# Recognition of a Fur-family regulator by a minibinder

The target is a ferric uptake regulator of the Fur family from Chloroflexota, possibly a single domain of the protein.

Target sequence: MSSNLKQRLNRRGIRPTIQRIKVLEYLFHSQTHPTVDEIFTDLSQEIPTISKATIYNTLHRFIDAGIVRKIPSDTDAQHYEIVIKDHGHFKCLACGKIFDFAIDYDHLEVDGLEGFIIEKKDVCYSGICPGCQLNSLQN

Starting binder: GDEEEEEEREKDRKLLKIIKEILKDGEVLELLEADLDEQEKYINRVAKVLKKMGFKPKNEDELYNFLEEYIDTVWIKAQRRKRRKRR

All structures and binding effects described here are computed estimates, and only experiments could confirm them.

## The fourth helix and the target's Arg15

I71L leaves the design an equally good binder in the prediction. Ile71, on the binder's fourth helix, rests against Arg15 in a target loop, and leucine does the same. An arginine has a nonpolar stalk beneath its charged tip, which either of these similarly sized side chains can plausibly cover. The starting design remains the baseline, the best design so far.

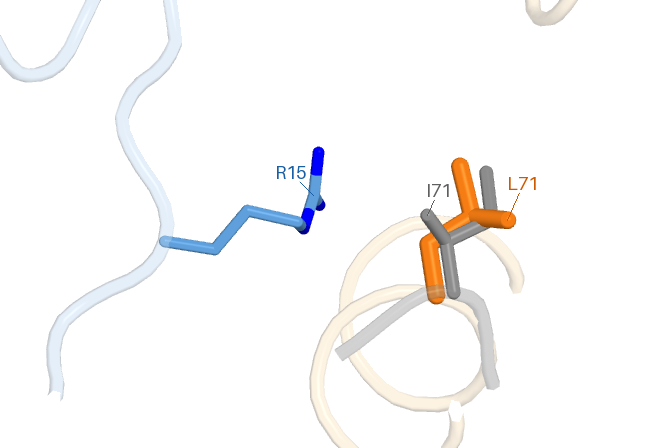
The I71L swap beside target Arg15, with the old binder laid onto the new pose and the old side chain gray, the new one orange and the target blue. Dashes in these pictures mark polar contacts in a single prediction; some don't hold up in repeat predictions, and the text doesn't count them.

Per the model, E68K probably impairs recognition of the target severely. Binder Glu68, a turn away on the same helix, forms a salt bridge with target Arg15 and a hydrogen bond involving the backbone. With lysine there, no reliable complex emerges. The likely cause is that a positive charge now faces the arginine in place of its acidic partner. Glu68 stays.

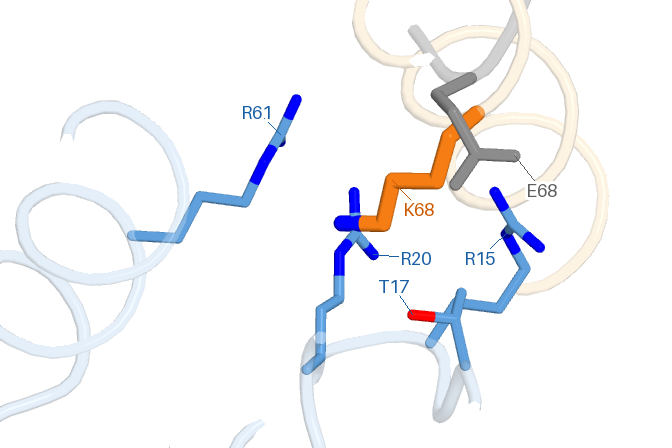
E68K, laid onto the earlier design's pose, with target Arg15, Thr17, Arg20 and Arg61.

## Around the target's Thr17 and Ile18

The model suggests that L32I, L36Q and E40M together leave affinity far lower than before. In the baseline, binder Leu32 on the second helix grazes target Arg15. On the third helix, Leu36 lies against the target's Thr17 and Ile18, while Glu40 skims Ile18 and Gln19. The variant cannot be placed with confidence and is dropped. A polar glutamine may suit Ile18 poorly, but the other swaps could share the blame.

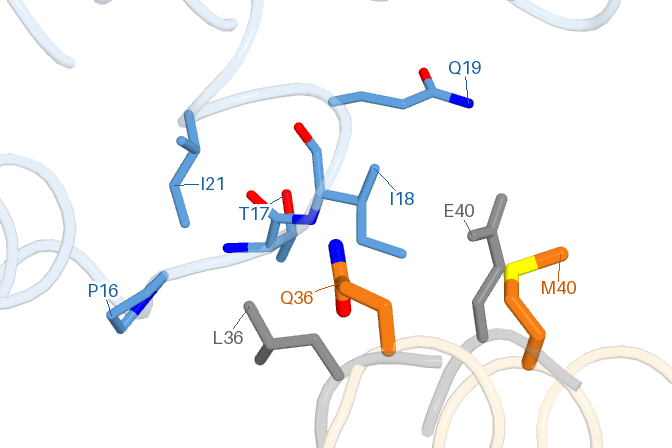
L36Q and E40M, laid onto the earlier design's pose, with target Pro16, Thr17, Ile18, Gln19 and Ile21.

## Along the fourth helix

With N65Y and W75N, binding to the target drops sharply, per the model. Binder Asn65 only brushes the target's Ala53, Thr54 and Asn57, whereas Trp75 spreads over Asn10 and the loop from Gly13 to Pro16. No dependable binding arrangement remains, and the pair is discarded. A small asparagine could hardly replace that broad ring, though tyrosine might also crowd position 65.

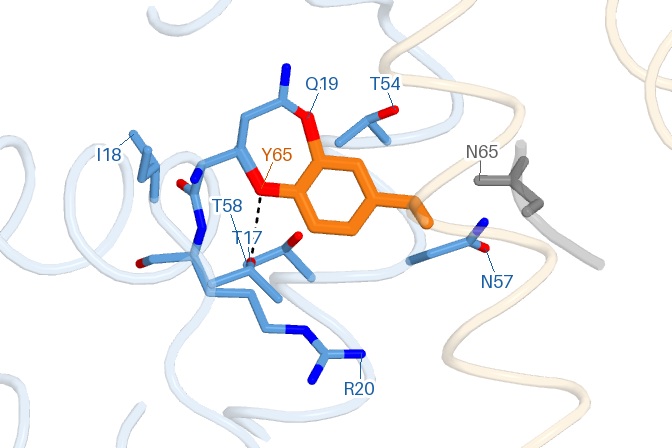
N65Y with target residues Thr17 to Arg20, Thr54, Asn57 and Thr58.

For I71Y, the predicted result is much poorer binding. The binder's Ile71 contact with target Arg15 gives way to an uncertain complex. Since leucine is tolerated here, the larger, rigid tyrosine ring probably fits badly beside the arginine. Isoleucine is kept.

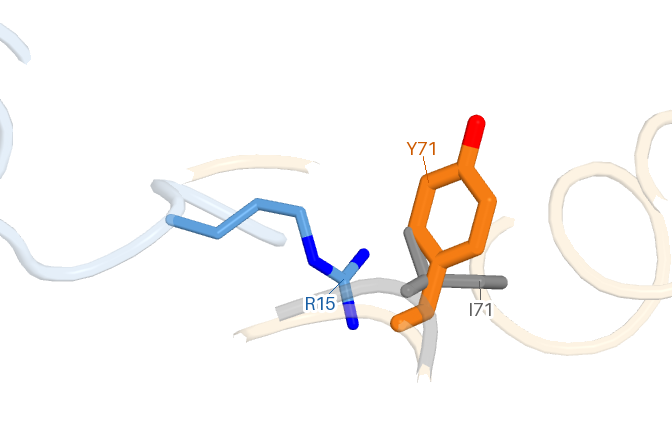
I71Y beside target Arg15.

## The third helix and its neighbors

Versus the baseline, the variant with L36V, E40L and E68P is predicted to be by far the weaker binder. It has no trustworthy docked structure and is set aside. Valine shortens the binder side chain facing target Thr17 and Ile18, and leucine alters the light touch on Ile18 and Gln19. Proline is the strongest suspect, since it removes the charge paired with target Arg15 and tends to distort helices, but its effect is not isolated.

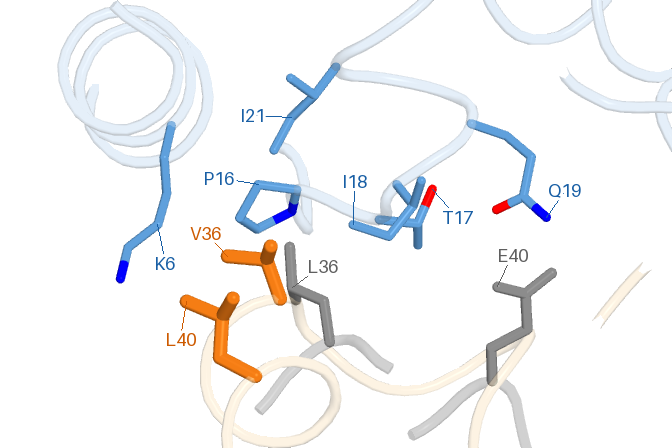
L36V and E40L with target Lys6, Pro16 to Gln19 and Ile21.

A34K leaves the design a stronger binder in the prediction. Position 34 lies in the binder loop before the third helix, and neither alanine nor lysine makes a lasting contact with the target, so the contacts do not explain the gain. This variant becomes the baseline.

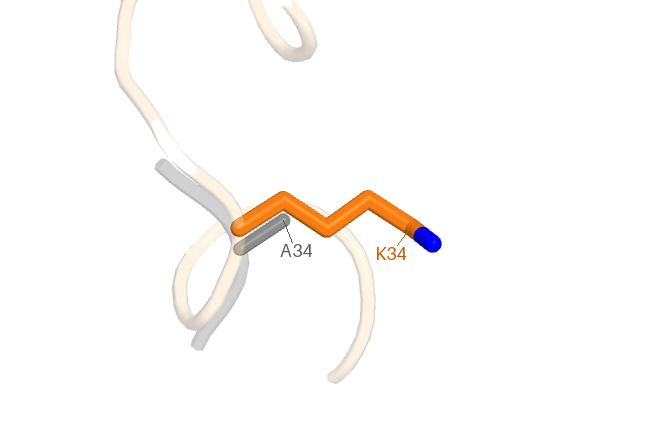
A34K, with no target residue close enough to be drawn.

## Facing the target's Gln19

Per the model, E40R with R83H probably impairs recognition. In the present baseline, binder Glu40 hydrogen-bonds to target Gln19, while arginine leans on Ile18 instead. Position 83, on the binder's fourth helix, has no steady contact with either side chain. An added positive charge may be unwelcome near this basic target surface, but the swaps are not separated, and neither is kept.

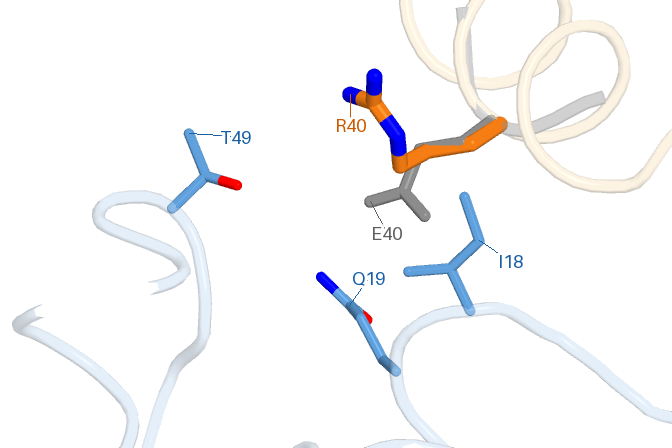
E40R with target Ile18, Gln19 and Thr49.

The model suggests that E40I with E68D leaves affinity far below the baseline's. Isoleucine cannot reproduce binder Glu40's hydrogen bond to target Gln19. Aspartate keeps the charge of Glu68 but is one carbon shorter, and may not reach target Arg15 properly. With no credible complex to inspect, this remains an inference, and the baseline stands.

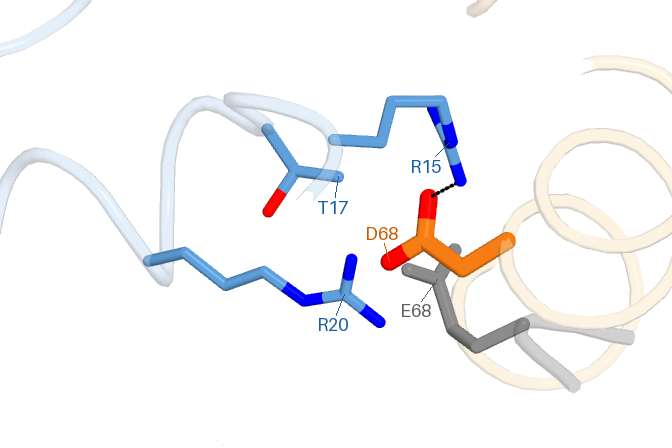
E68D with target Arg15, Thr17 and Arg20.

With E40F, N44M and N65I, binding to the target rises, per the model. Binder Phe40 trades the hydrogen bond to target Gln19 for packing against it, so that bond is evidently dispensable in this combination. Ile65 settles onto target Ala53, which asparagine only grazed, a natural match of nonpolar groups. Position 44, on the third helix, has no persistent contact before or after. Closer packing may explain the gain, but no single swap can claim it, and all three enter the baseline.

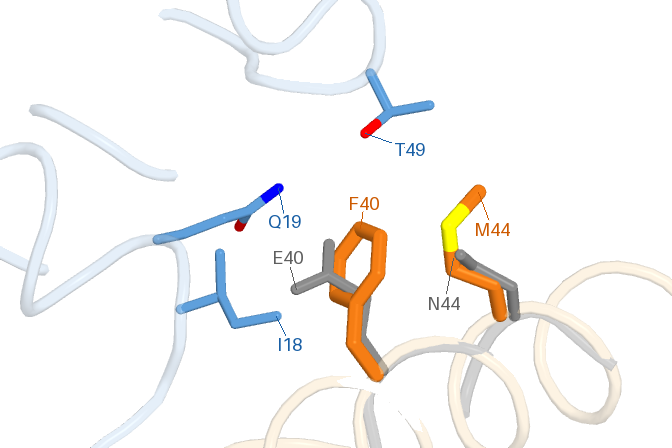
E40F and N44M with target Ile18, Gln19 and Thr49.

For L36F with I65E, the predicted result is poorer binding. Binder Leu36 now rests on target Ile18, and phenylalanine extends that footprint to Lys6, Pro16, Thr17 and Ile21. Glu65 gives up Ala53 but packs against target Thr54, hydrogen-bonds to Thr54 and Asn57, and forms a salt bridge with Arg61. More contacts need not mean better recognition: stripping water from a carboxylate is costly, and the ring may strain the fit. Both swaps are dropped.

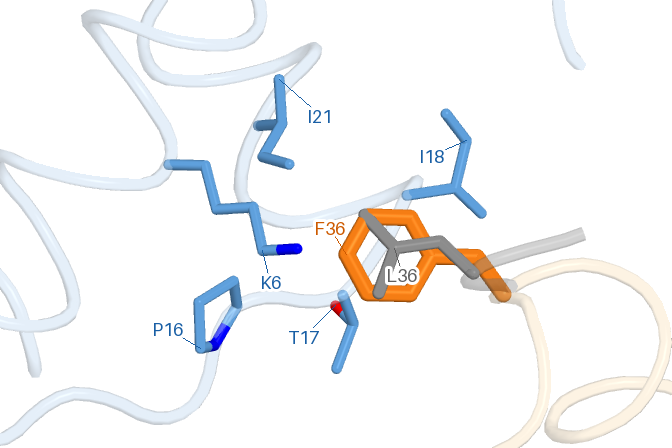
L36F with target Lys6, Pro16, Thr17, Ile18 and Ile21.

Versus the baseline, the F40H variant is predicted to be about as good a binder. Histidine lies against target Gln19 just as the binder's phenylalanine does, suggesting that a more polar ring serves equally well over this amide. Phe40 stays.

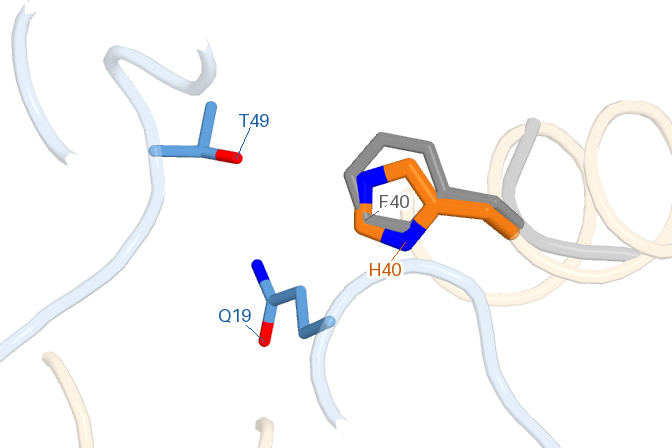
F40H with target Gln19 and Thr49, the old binder laid onto the new pose.

## The target's arginine cluster and Ile18

D37N, D72E and Q79M together leave the design a much weaker binder in the prediction. In the baseline, binder Asp37 on the third helix touches target Ile18. On the fourth, Gln79 skims target Asn10, and Asp72 forms salt bridges with Arg15, Arg20 and Arg61. The variant finds no convincing placement and is discarded. Lengthening Asp72 could push its carboxylate out of register with the arginines, although the other swaps, including the lost charge at 37, may contribute.

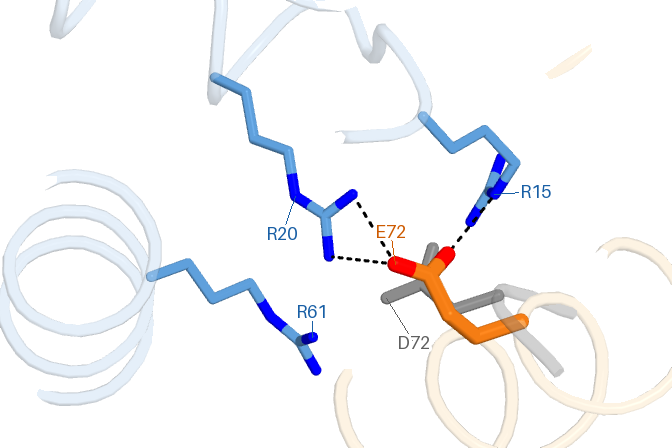
D72E with target Arg15, Arg20 and Arg61.

Per the model, D25E with D37E probably enhances recognition. Position 25, on the binder's second helix, has no regular target contact in either form, and Glu37 rests on target Ile18 as aspartate did. The contacts offer no clear explanation, though glutamate generally suits helices better than aspartate. Both swaps join the baseline.

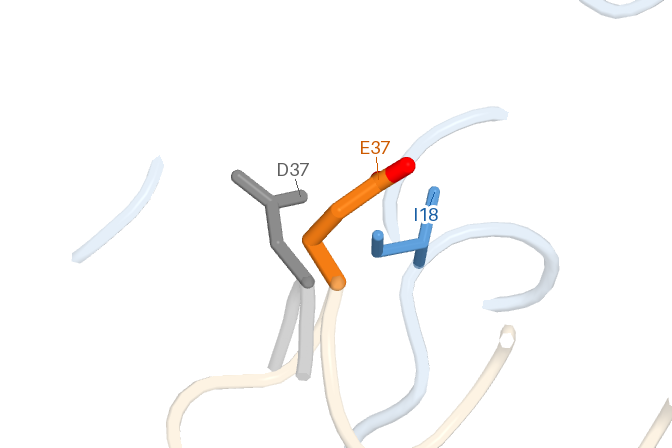
D37E beside target Ile18.

## Side chains over the target's Arg15 to Gln19

The model suggests that L36V with I71M leaves affinity lower than before. Binder Leu36 here contacts target Lys6 and Ile18, whereas valine loses Lys6 and sits on Pro16, Thr17 and Ile18. Met71 still covers target Arg15, and binder Asp61 gains a hydrogen bond to target Ser51. Valine's shorter reach or methionine's flexibility may outweigh that gain. Neither swap is kept.

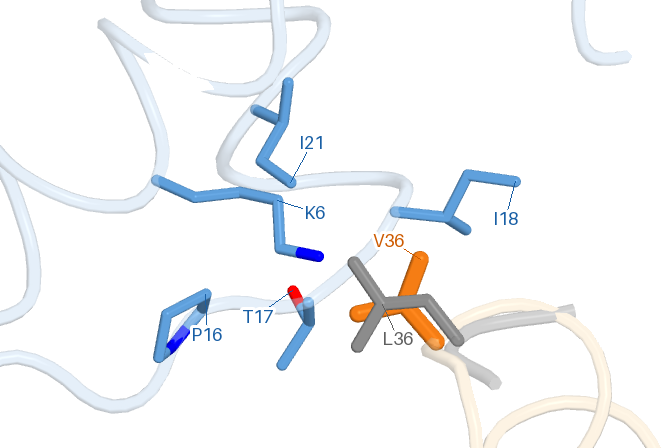
L36V with target Lys6, Pro16, Thr17, Ile18 and Ile21.

With F40L and E69D, predicted binding holds roughly steady. Binder Leu40 only brushes target Gln19, where phenylalanine lies firmly against it. On the fourth helix, Asp69 forms a salt bridge with target Arg61, whereas Glu69 merely grazes Asn57 and Arg61. A loss and a gain may cancel, or both may matter little. The baseline is unchanged.

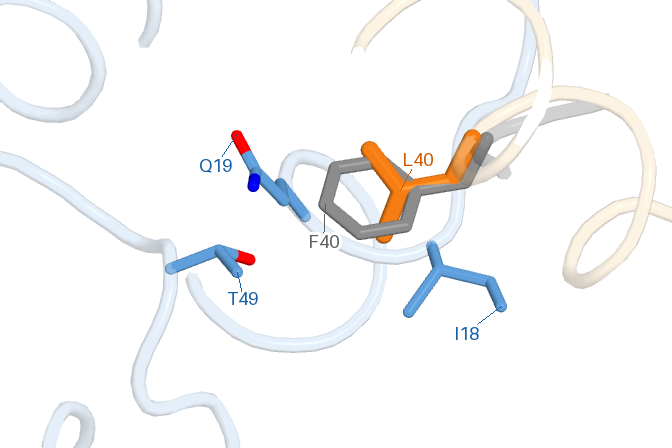
F40L with target Ile18, Gln19 and Thr49.

## The interface as a whole

The best design carries D25E, A34K, D37E, E40F, N44M and N65I. It is predicted to bind far better than the starting design, with a confidently modelled interface.

Final binder: GDEEEEEEREKDRKLLKIIKEILKEGEVLELLEKDLEEQFKYIMRVAKVLKKMGFKPKNEDELYIFLEEYIDTVWIKAQRRKRRKRR

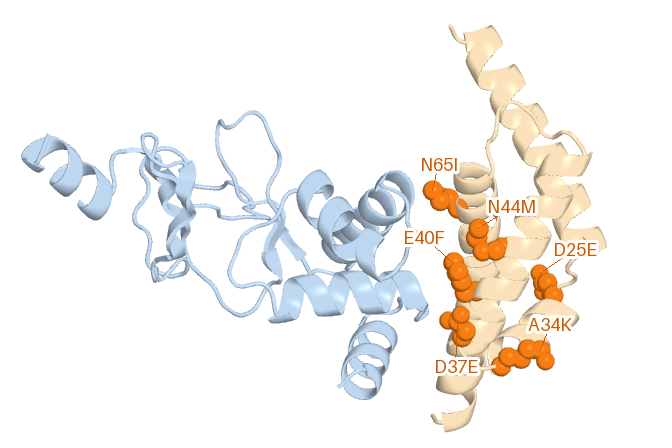
The whole final complex, with the target pale blue, the binder pale orange and the side chains that differ from the start as orange spheres.

The predictions favor a binder that surrounds target Arg15 with acidic and nonpolar groups. Binder Glu68 pairs with it, Asp72 links it with Arg20 and Arg61, and Trp75 covers the Gly13 to Pro16 loop. Every variant altering one of these binder residues fares far worse, though only E68K is tested alone. Position 71 favors isoleucine or leucine.

Around this center, the predictions favor leucine at binder position 36 against target Lys6 and Ile18, with Glu37 also on Ile18. Phenylalanine or histidine suits position 40 over target Gln19, which binder Tyr64 also contacts. Nonpolar Ile65 meets target Ala53, and binder Asp61 rests on Ser51. Lys34 helps in the model without a steady contact.

The clearest things to avoid are lysine at 68 and tyrosine at 71. Combined swaps also caution against changing the length of the acids at 68 and 72, shrinking Trp75 or replacing Leu36, even when the new side chain touches more of the target.